The starting design was an antibody Fv set against the β-strands of its target, N-acetylglutamate synthase. All structures and outcomes here were predicted by computation and judged at the interface, not measured.

Target: MNYNNKKFKPVQNSENGETTEETIFEYKQIDNILTSEYKGGQIIKGHLIGLVDENGNIEMRYHQVNEKGQLMTGICYSKPEILENEKIRLHERWEWTSGDMSSGNSILEEL

Starting design: VH: QVQLQQSGPRLVRPSQTLSLTCAISGDSITDEDYDWSWIRQSPSRGLEWLGRTYPYFPWWNDYAVSVKSRITVNPDTSRNQFTLQLNSVTPEDTALYYCARMPATKKRNLKIKIYWGQGTLVTVSS VL: QSALTQPASVSGSPGQSITISCTGTSSDVRLIKRVSWYQQHPDKAPKVLLYEASNRASGVSSRFSGSKSGNTASLTISGLQAEDQADYHCSSRINIIYSVFGGGTKLTVL

Co-folded model of the target and the binder:
Amino acid sequence: MNYNNKKFKPVQNSENGETTEETIFEYKQIDNILTSEYKGGQIIKGHLIGLVDENGNIEMRYHQVNEKGQLMTGICYSKPEILENEKIRLHERWEWTSGDMSSGNSILEEL
Amino acid sequence: QVQLQQSGPRLVRPSQTLSLTCAISGDSITDEDYDWSWIRQSPSRGLEWLGRTYPYFPWWNDYAVSVKSRITVNPDTSRNQFTLQLNSVTPEDTALYYCARMPATKKRNLKIKIYWGQGTLVTVSS
Amino acid sequence: QSALTQPASVSGSPGQSITISCTGTSSDVRLIKRVSWYQQHPDKAPKVLLYEASNRASGVSSRFSGSKSGNTASLTISGLQAEDQADYHCSSRINIIYSVFGGGTKLTVL
Repeated sequence: MNYNNKKFKPVQNSENGETTEETIFEYKQIDNILTSEYKGGQIIKGHLIGLVDENGNIEMRYHQVNEKGQLMTGICYSKPEILENEKIRLHERWEWTSGDMSSGNSILEEL
Repeated sequence: QVQLQQSGPRLVRPSQTLSLTCAISGDSITDEDYDWSWIRQSPSRGLEWLGRTYPYFPWWNDYAVSVKSRITVNPDTSRNQFTLQLNSVTPEDTALYYCARMPATKKRNLKIKIYWGQGTLVTVSS
Repeated sequence: QSALTQPASVSGSPGQSITISCTGTSSDVRLIKRVSWYQQHPDKAPKVLLYEASNRASGVSSRFSGSKSGNTASLTISGLQAEDQADYHCSSRINIIYSVFGGGTKLTVL
């Protein structure tokens, strides 16, 4: 699976997350390396880098500056679901590696 | 009230597949609050987590790095059970094997109820 | 080598308090935040005592308590009793996916 130039928006996130429907992720992918720069919701600027496996699962590290000026970092694992319209829904397990180090889940949908 | 009942052979030849079953009563394997693990214990390595299944959509399976190339944990939602398959076993896989219900990583402020199976001693020998 | 280190053994006399440590082998303090503690008597499956470092599981005596400081979680058993003689294991998760156990600690009640 290749995510290059695909855009995603969060449709659900745990309340300790920083994304909203306004946070748009545009993924870039070369071989199995995925990147994105993003902003919106509580996020002033964010960046992630990830590895895509043969089933389209993504292991990611991210870092971002939030609207309180804090530098936040974390880990995310993303699993694709192919919808009936052939768009992708991403199911995510994530964990902060900064702040209170809590964890959560999110769902992203392809635009 | 929740019980985990293990079954499977106690002797396996080297290079064969070790296969164990854990049957669940008093809870559903698709309970979103819990995941289901295999853990083994040996005198040399102590307790060692091998893998888990979380067969609540979208279904997560996680495996320890040390066995990832050889292990499969399969849920069977219709029979309310899950299996361990460990391929290409050696005598170093001789251990007491447990299944366990563990809290899932979802954020819920639940009273923790962890249950372990009775244990199955599996010997890998010619 | 486990990501969690425990002393191999500890001992105490009835009525005393003892402490068992569980230290992360890296500086990643996330492991210690989510430590669970298990008691295991001979020929029995482990039984959970504490989760998330300090929360007692249902039915567990208040003699068992947990704390954390820096990269170390601690299990304290007060008012030591003969029945507390057992193996004690700490456990946690690494990076959402990997569960790990410490090497275990044999508690002898003298």

Numbering runs sequentially along each chain. Binder residues are marked HC (heavy chain) or LC (light chain), and unmarked residues belong to the target.

In CDR-H2, HC Trp60 lay across target Tyr77, Lys79, His91 and Arg93, while nearby HC Asp62 formed a salt bridge with Arg93. LC Ile96 and LC Ile97 also met Tyr77, and LC Arg34 paired with Glu95. This design was the first reference, the running best against which mutants were compared.

## Mutant 1: HC 57 and 58

With glycine in place of HC Phe57 and isoleucine in place of HC Pro58, predicted binding was much weaker. The phenylalanine had rested on target Glu81 and His91, whereas glycine made no lasting contact. Isoleucine reached Lys79 and His91, which proline had not, but apparently this could not compensate.

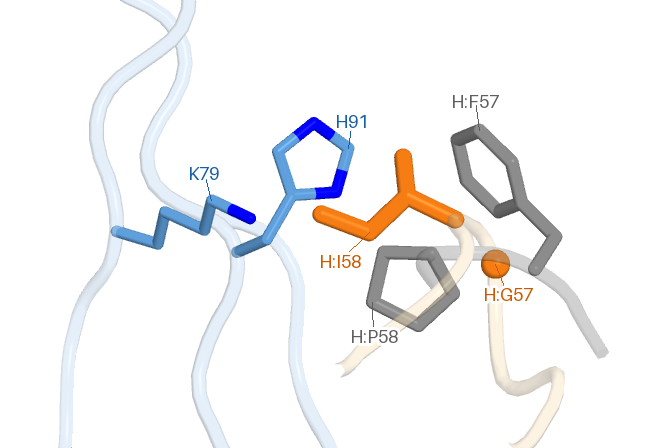
HC Gly57 and HC Ile58 (orange) near target Lys79 and His91 (blue), with the old side chains (gray) overlaid on the new pose. Here and below, any dashes link polar atoms that lie close in one sampled model; some don't hold up in repeat predictions, and the text doesn't count them.

## Mutant 2: HC 60

Alanine in place of HC Trp60 ranked far lower. The indole had spanned target Tyr77, Lys79, His91 and Arg93, and without it the binder could not be placed reliably. A methyl group presumably covered too little of this surface.

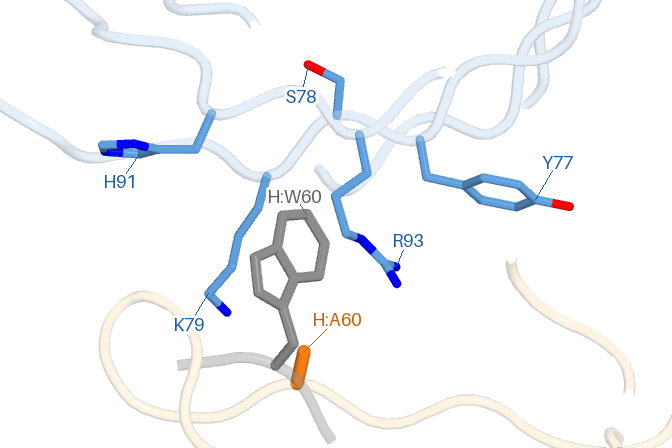
Alanine in place of HC Trp60, with target Tyr77, Lys79, His91 and Arg93.

## Mutant 3: HC 57 and 58, LC 97

This mutant had proline in place of HC Phe57, isoleucine in place of HC Pro58 and arginine in place of LC Ile97, and it badly underperformed in silico. The changes removed side chains that had touched target Glu81, His91 and Tyr77. The resulting pose was too uncertain to interpret.

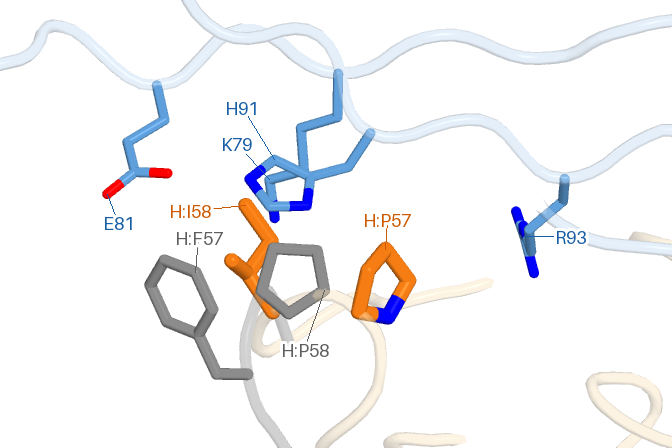
HC Pro57 and HC Ile58 overlaid on the earlier pose, near target Lys79, Glu81 and His91.

## Mutant 4: HC 54, 57 and 58

Leucine in place of HC Tyr54, glycine in place of HC Phe57 and isoleucine in place of HC Pro58 together ranked higher, becoming the reference. Only the leucine distinguished this from mutant 1, so it accounted for the reversal. It lay against target Arg93, where tyrosine had made no consistent contact, and probably suited the hydrocarbon stretch of that arginine.

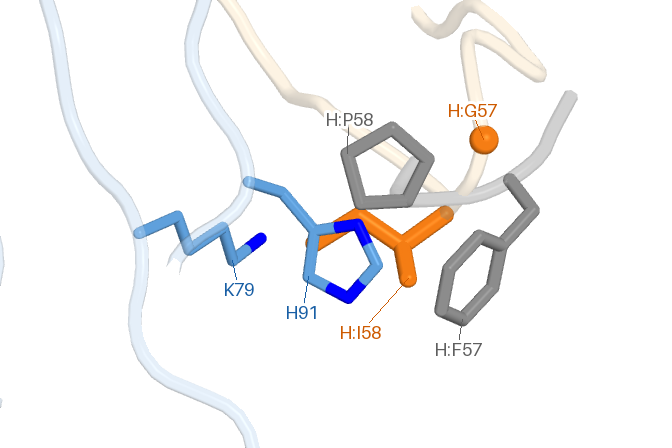
HC Gly57 and HC Ile58 near target Lys79 and His91, with the old binder overlaid on the new pose.

## Mutant 5: HC 56 and 58

Predicted binding was reduced by glutamate in place of both HC Tyr56 and HC Ile58. HC Glu56 added a salt bridge to target Arg93 and a hydrogen bond to Asn105, while HC Glu58 paired with Lys79 but left His91. Glu95 exchanged its bridges to LC Arg30 and LC Arg34 for one to LC Lys33. The new ion pairs may not have repaid the cost of stripping water from charged groups.

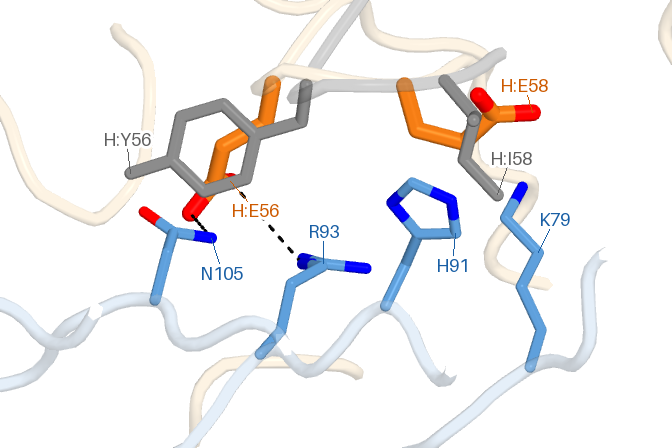
Glutamates at HC 56 and 58, with target Lys79, His91, Arg93 and Asn105.

## Mutant 6: HC 106

Serine in place of HC Lys106 left predicted binding essentially unchanged, and the reference stood. Lysine had only grazed target Ser103, while serine hydrogen-bonded to Asn105. That bond may have been worth little more than one to water.

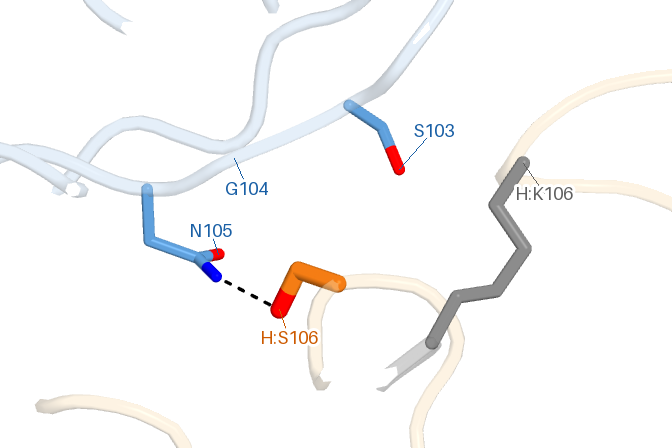
HC Ser106 near target Ser103, Gly104 and Asn105, with the old binder overlaid on the new pose.

## Mutant 7: HC 60

Arginine in place of HC Trp60 came out far behind in the prediction. The indole's broad contact gave way to an uncertain pose. Like alanine, arginine lacks an aromatic face, and its charge was probably also unwelcome beside target Lys79 and Arg93.

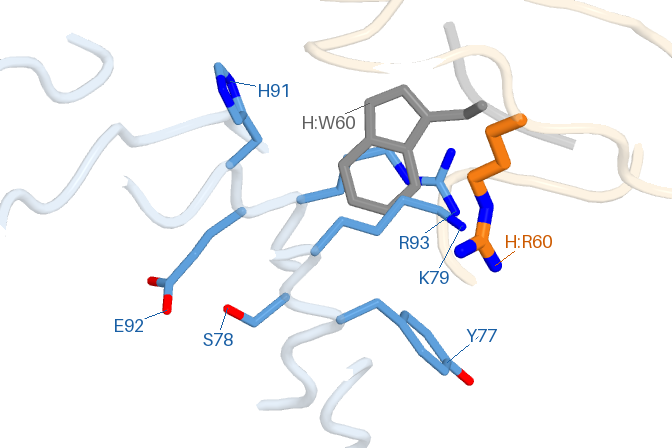
Arginine in place of HC Trp60, with target Tyr77, Lys79, His91 and Arg93.

## Mutant 8: HC 56 and 106

Threonine in place of HC Tyr56, with serine in place of HC Lys106, improved predicted binding, and both were carried forward. Threonine kept the contact with target Asn105 but gave up Arg93, while serine touched Gly104 and hydrogen-bonded to Asn105. Since serine alone had been neutral, the gain came from threonine or the pairing. A small, uncharged residue may have fitted better here.

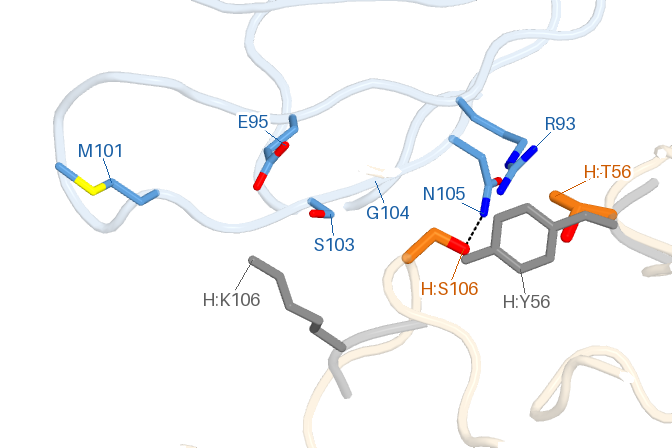
HC Thr56 and HC Ser106, with target Arg93, Ser103, Gly104 and Asn105.

## Mutant 9: HC 59, LC 97

With tyrosine in place of HC Trp59 and leucine in place of LC Ile97, the design ranked lower. Leucine still met target Tyr77, but HC 59 lost its backbone hydrogen bond to Lys79. That loss may have outweighed a new salt bridge between HC Arg108 and Asp100, though neither change was tested alone.

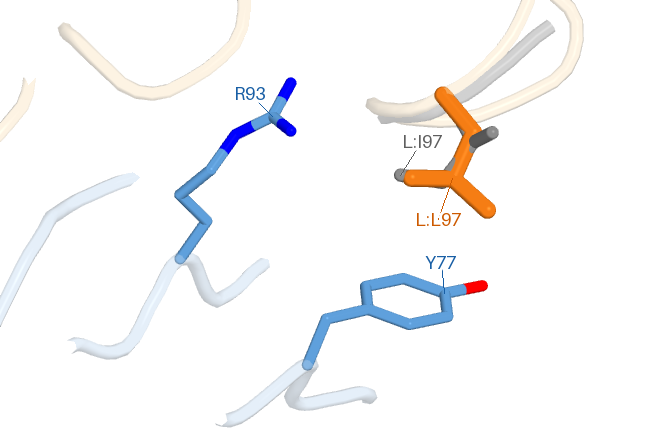
Leucine in place of LC Ile97, with target Tyr77 and Arg93.

## Mutant 10: HC 60 and 105, LC 30

Glutamine in place of HC Trp60, asparagine in place of HC Thr105 and lysine in place of LC Arg30 made predicted binding far weaker. Glutamine hydrogen-bonded to target Arg93 but no longer covered Tyr77 or His91. Asparagine settled against Ser103, while lysine lost the arginine's hold on Glu95 and Met101. Earlier mutants made the missing tryptophan the likeliest cause.

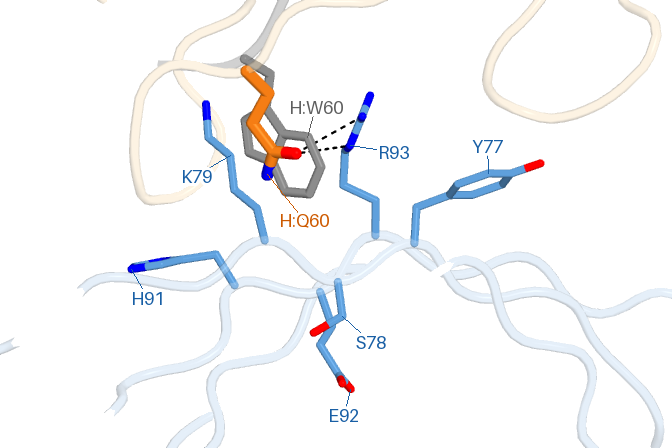
Glutamine in place of HC Trp60, with target Tyr77, Lys79, His91 and Arg93.

## Mutant 11: HC 59 and 105, LC 33

A mutant with phenylalanine in place of HC Trp59, tyrosine in place of HC Thr105 and glutamate in place of LC Lys33 underperformed in silico. Phenylalanine preserved the backbone bond to target Lys79, and tyrosine gained contact with Arg93, Ser103 and the Gly104 backbone. Glutamate lost the lysine's hydrogen bond to the Asp100 backbone and may have been repelled by that acidic region.

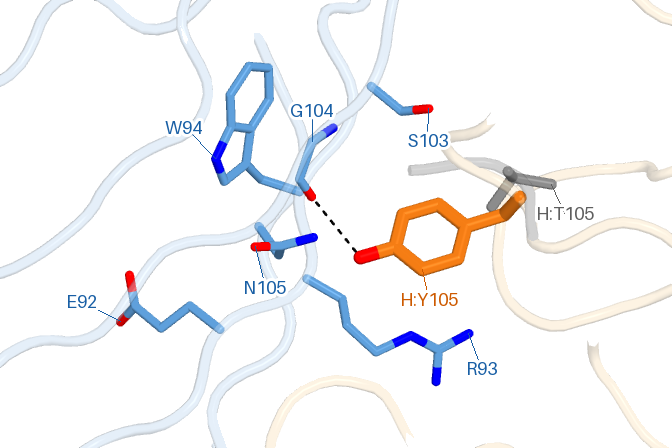
Tyrosine in place of HC Thr105, with target Arg93, Ser103 and Gly104.

## Mutant 12: HC 57 and 58, LC 34

Threonine in place of HC Gly57, serine in place of HC Ile58 and histidine in place of LC Arg34 came out behind in the prediction. Threonine and serine added hydrogen bonds to target His91 and Lys79, respectively. Histidine turned a salt bridge with Glu95 into a hydrogen bond, and LC Lys33 replaced LC Arg30 as a partner for Glu95 and Met101. Poorer charge pairing was one possible cause.

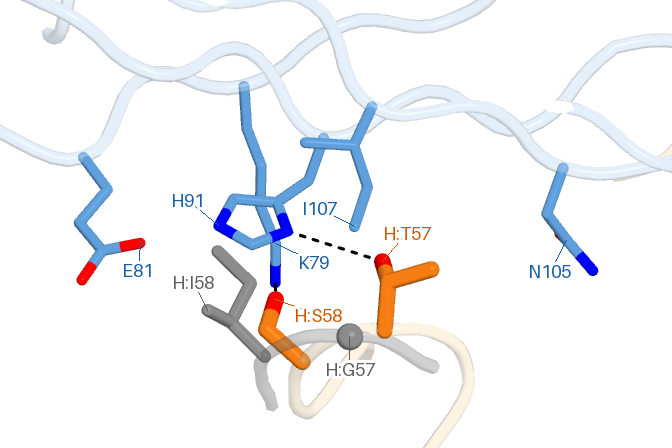
HC Thr57 and HC Ser58, with target Lys79, His91 and Ile107.

## Mutant 13: HC 106, LC 97

With threonine in place of HC Ser106 and phenylalanine in place of LC Ile97, predicted binding was weaker. Both larger residues kept the old contacts and also reached target Arg93, but LC Ile96 lost Tyr77. The extra bulk may have disturbed neighbouring packing.

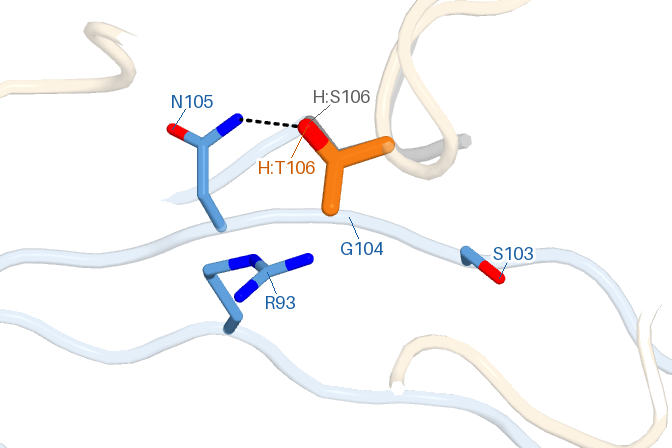
Threonine in place of HC Ser106, with target Arg93, Gly104 and Asn105.

## Mutant 14: LC 95 and 97

Serine in place of LC Asn95 and leucine in place of LC Ile97 ranked about level with the reference and were not kept. Serine left target Ile75 and only brushed Tyr77 and Glu95, while leucine stayed on Tyr77. This tolerance suggested that mutant 9 had suffered mainly at HC 59.

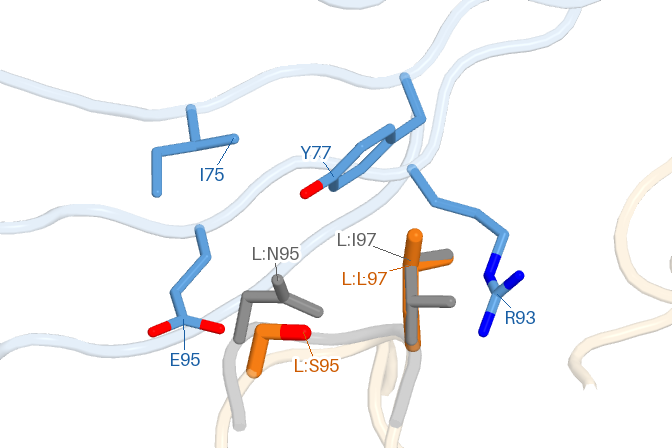
LC Ser95 and LC Leu97, with target Ile75, Tyr77 and Glu95.

## Mutant 15: HC 102

Glutamate in place of HC Met102 outperformed the reference in silico and replaced it. Neither side chain consistently touched the target, although LC Asn95 gained a backbone hydrogen bond to Tyr77. The effect was probably indirect, and the contacts did not reveal its mechanism.

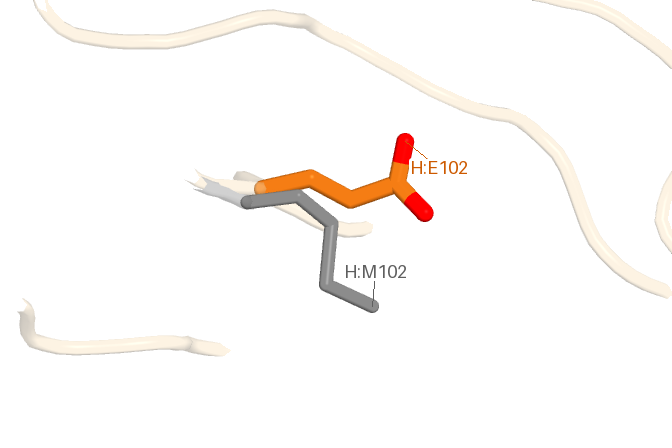
Glutamate in place of HC Met102, with no target residue near enough to draw.

## Mutant 16: LC 97

Arginine in place of LC Ile97 reduced predicted binding. It still lay on target Tyr77, but other contacts shifted, with LC Val29 leaving Met101 and LC Arg30 no longer packing against Glu95. A long, charged side chain probably suited this spot less well than a compact hydrophobic one.

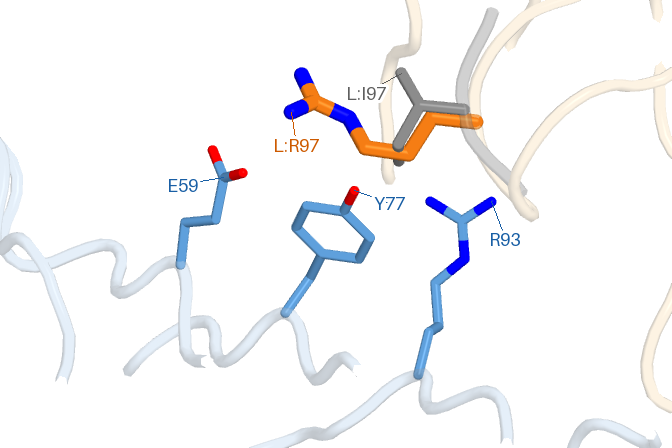
Arginine in place of LC Ile97, with target Glu59, Tyr77 and Arg93.

## What the predictions favored

Mutant 15 was the best design, ranking far above the start. It carried HC Leu54, HC Thr56, HC Gly57, HC Ile58, HC Glu102 and HC Ser106, with the light chain unchanged.

Final design: VH: QVQLQQSGPRLVRPSQTLSLTCAISGDSITDEDYDWSWIRQSPSRGLEWLGRTLPTGIWWNDYAVSVKSRITVNPDTSRNQFTLQLNSVTPEDTALYYCAREPATSKRNLKIKIYWGQGTLVTVSS VL: QSALTQPASVSGSPGQSITISCTGTSSDVRLIKRVSWYQQHPDKAPKVLLYEASNRASGVSSRFSGSKSGNTASLTISGLQAEDQADYHCSSRINIIYSVFGGGTKLTVL

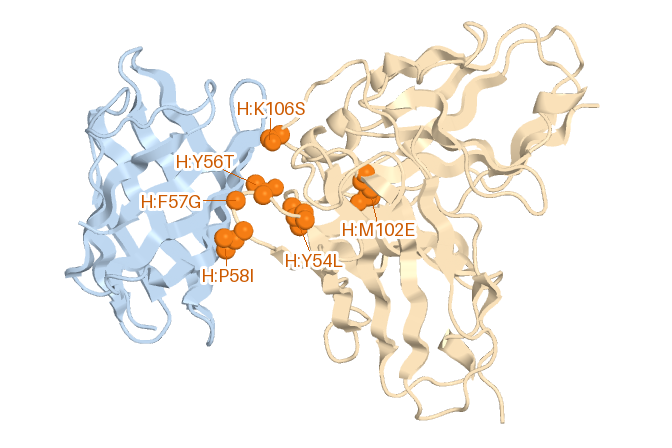
The final complex, with the target pale blue, the binder pale orange and side chains that differ from the start as orange spheres.

Above all, the predictions favored tryptophan at HC 60, spread over target Tyr77, Lys79, His91 and Arg93. Around Arg93, the best design combined aliphatic packing from HC Leu54 and LC Ile96 with a salt bridge from HC Asp62. Small polar residues at HC 56 and 106 suited Asn105, and a compact aliphatic residue at LC 97 suited Tyr77. Glutamate was preferred to methionine at HC 102, away from direct contact.

With less certainty, because those changes came in groups, the predictions favored keeping HC Ile58, HC Trp59 and the basic residues at LC 30, 33 and 34 facing the region of Glu95 and Asp100. They disfavored replacing HC Trp60, putting arginine at LC 97, and trading hydrophobic packing in CDR-H2 for extra salt bridges or hydrogen bonds.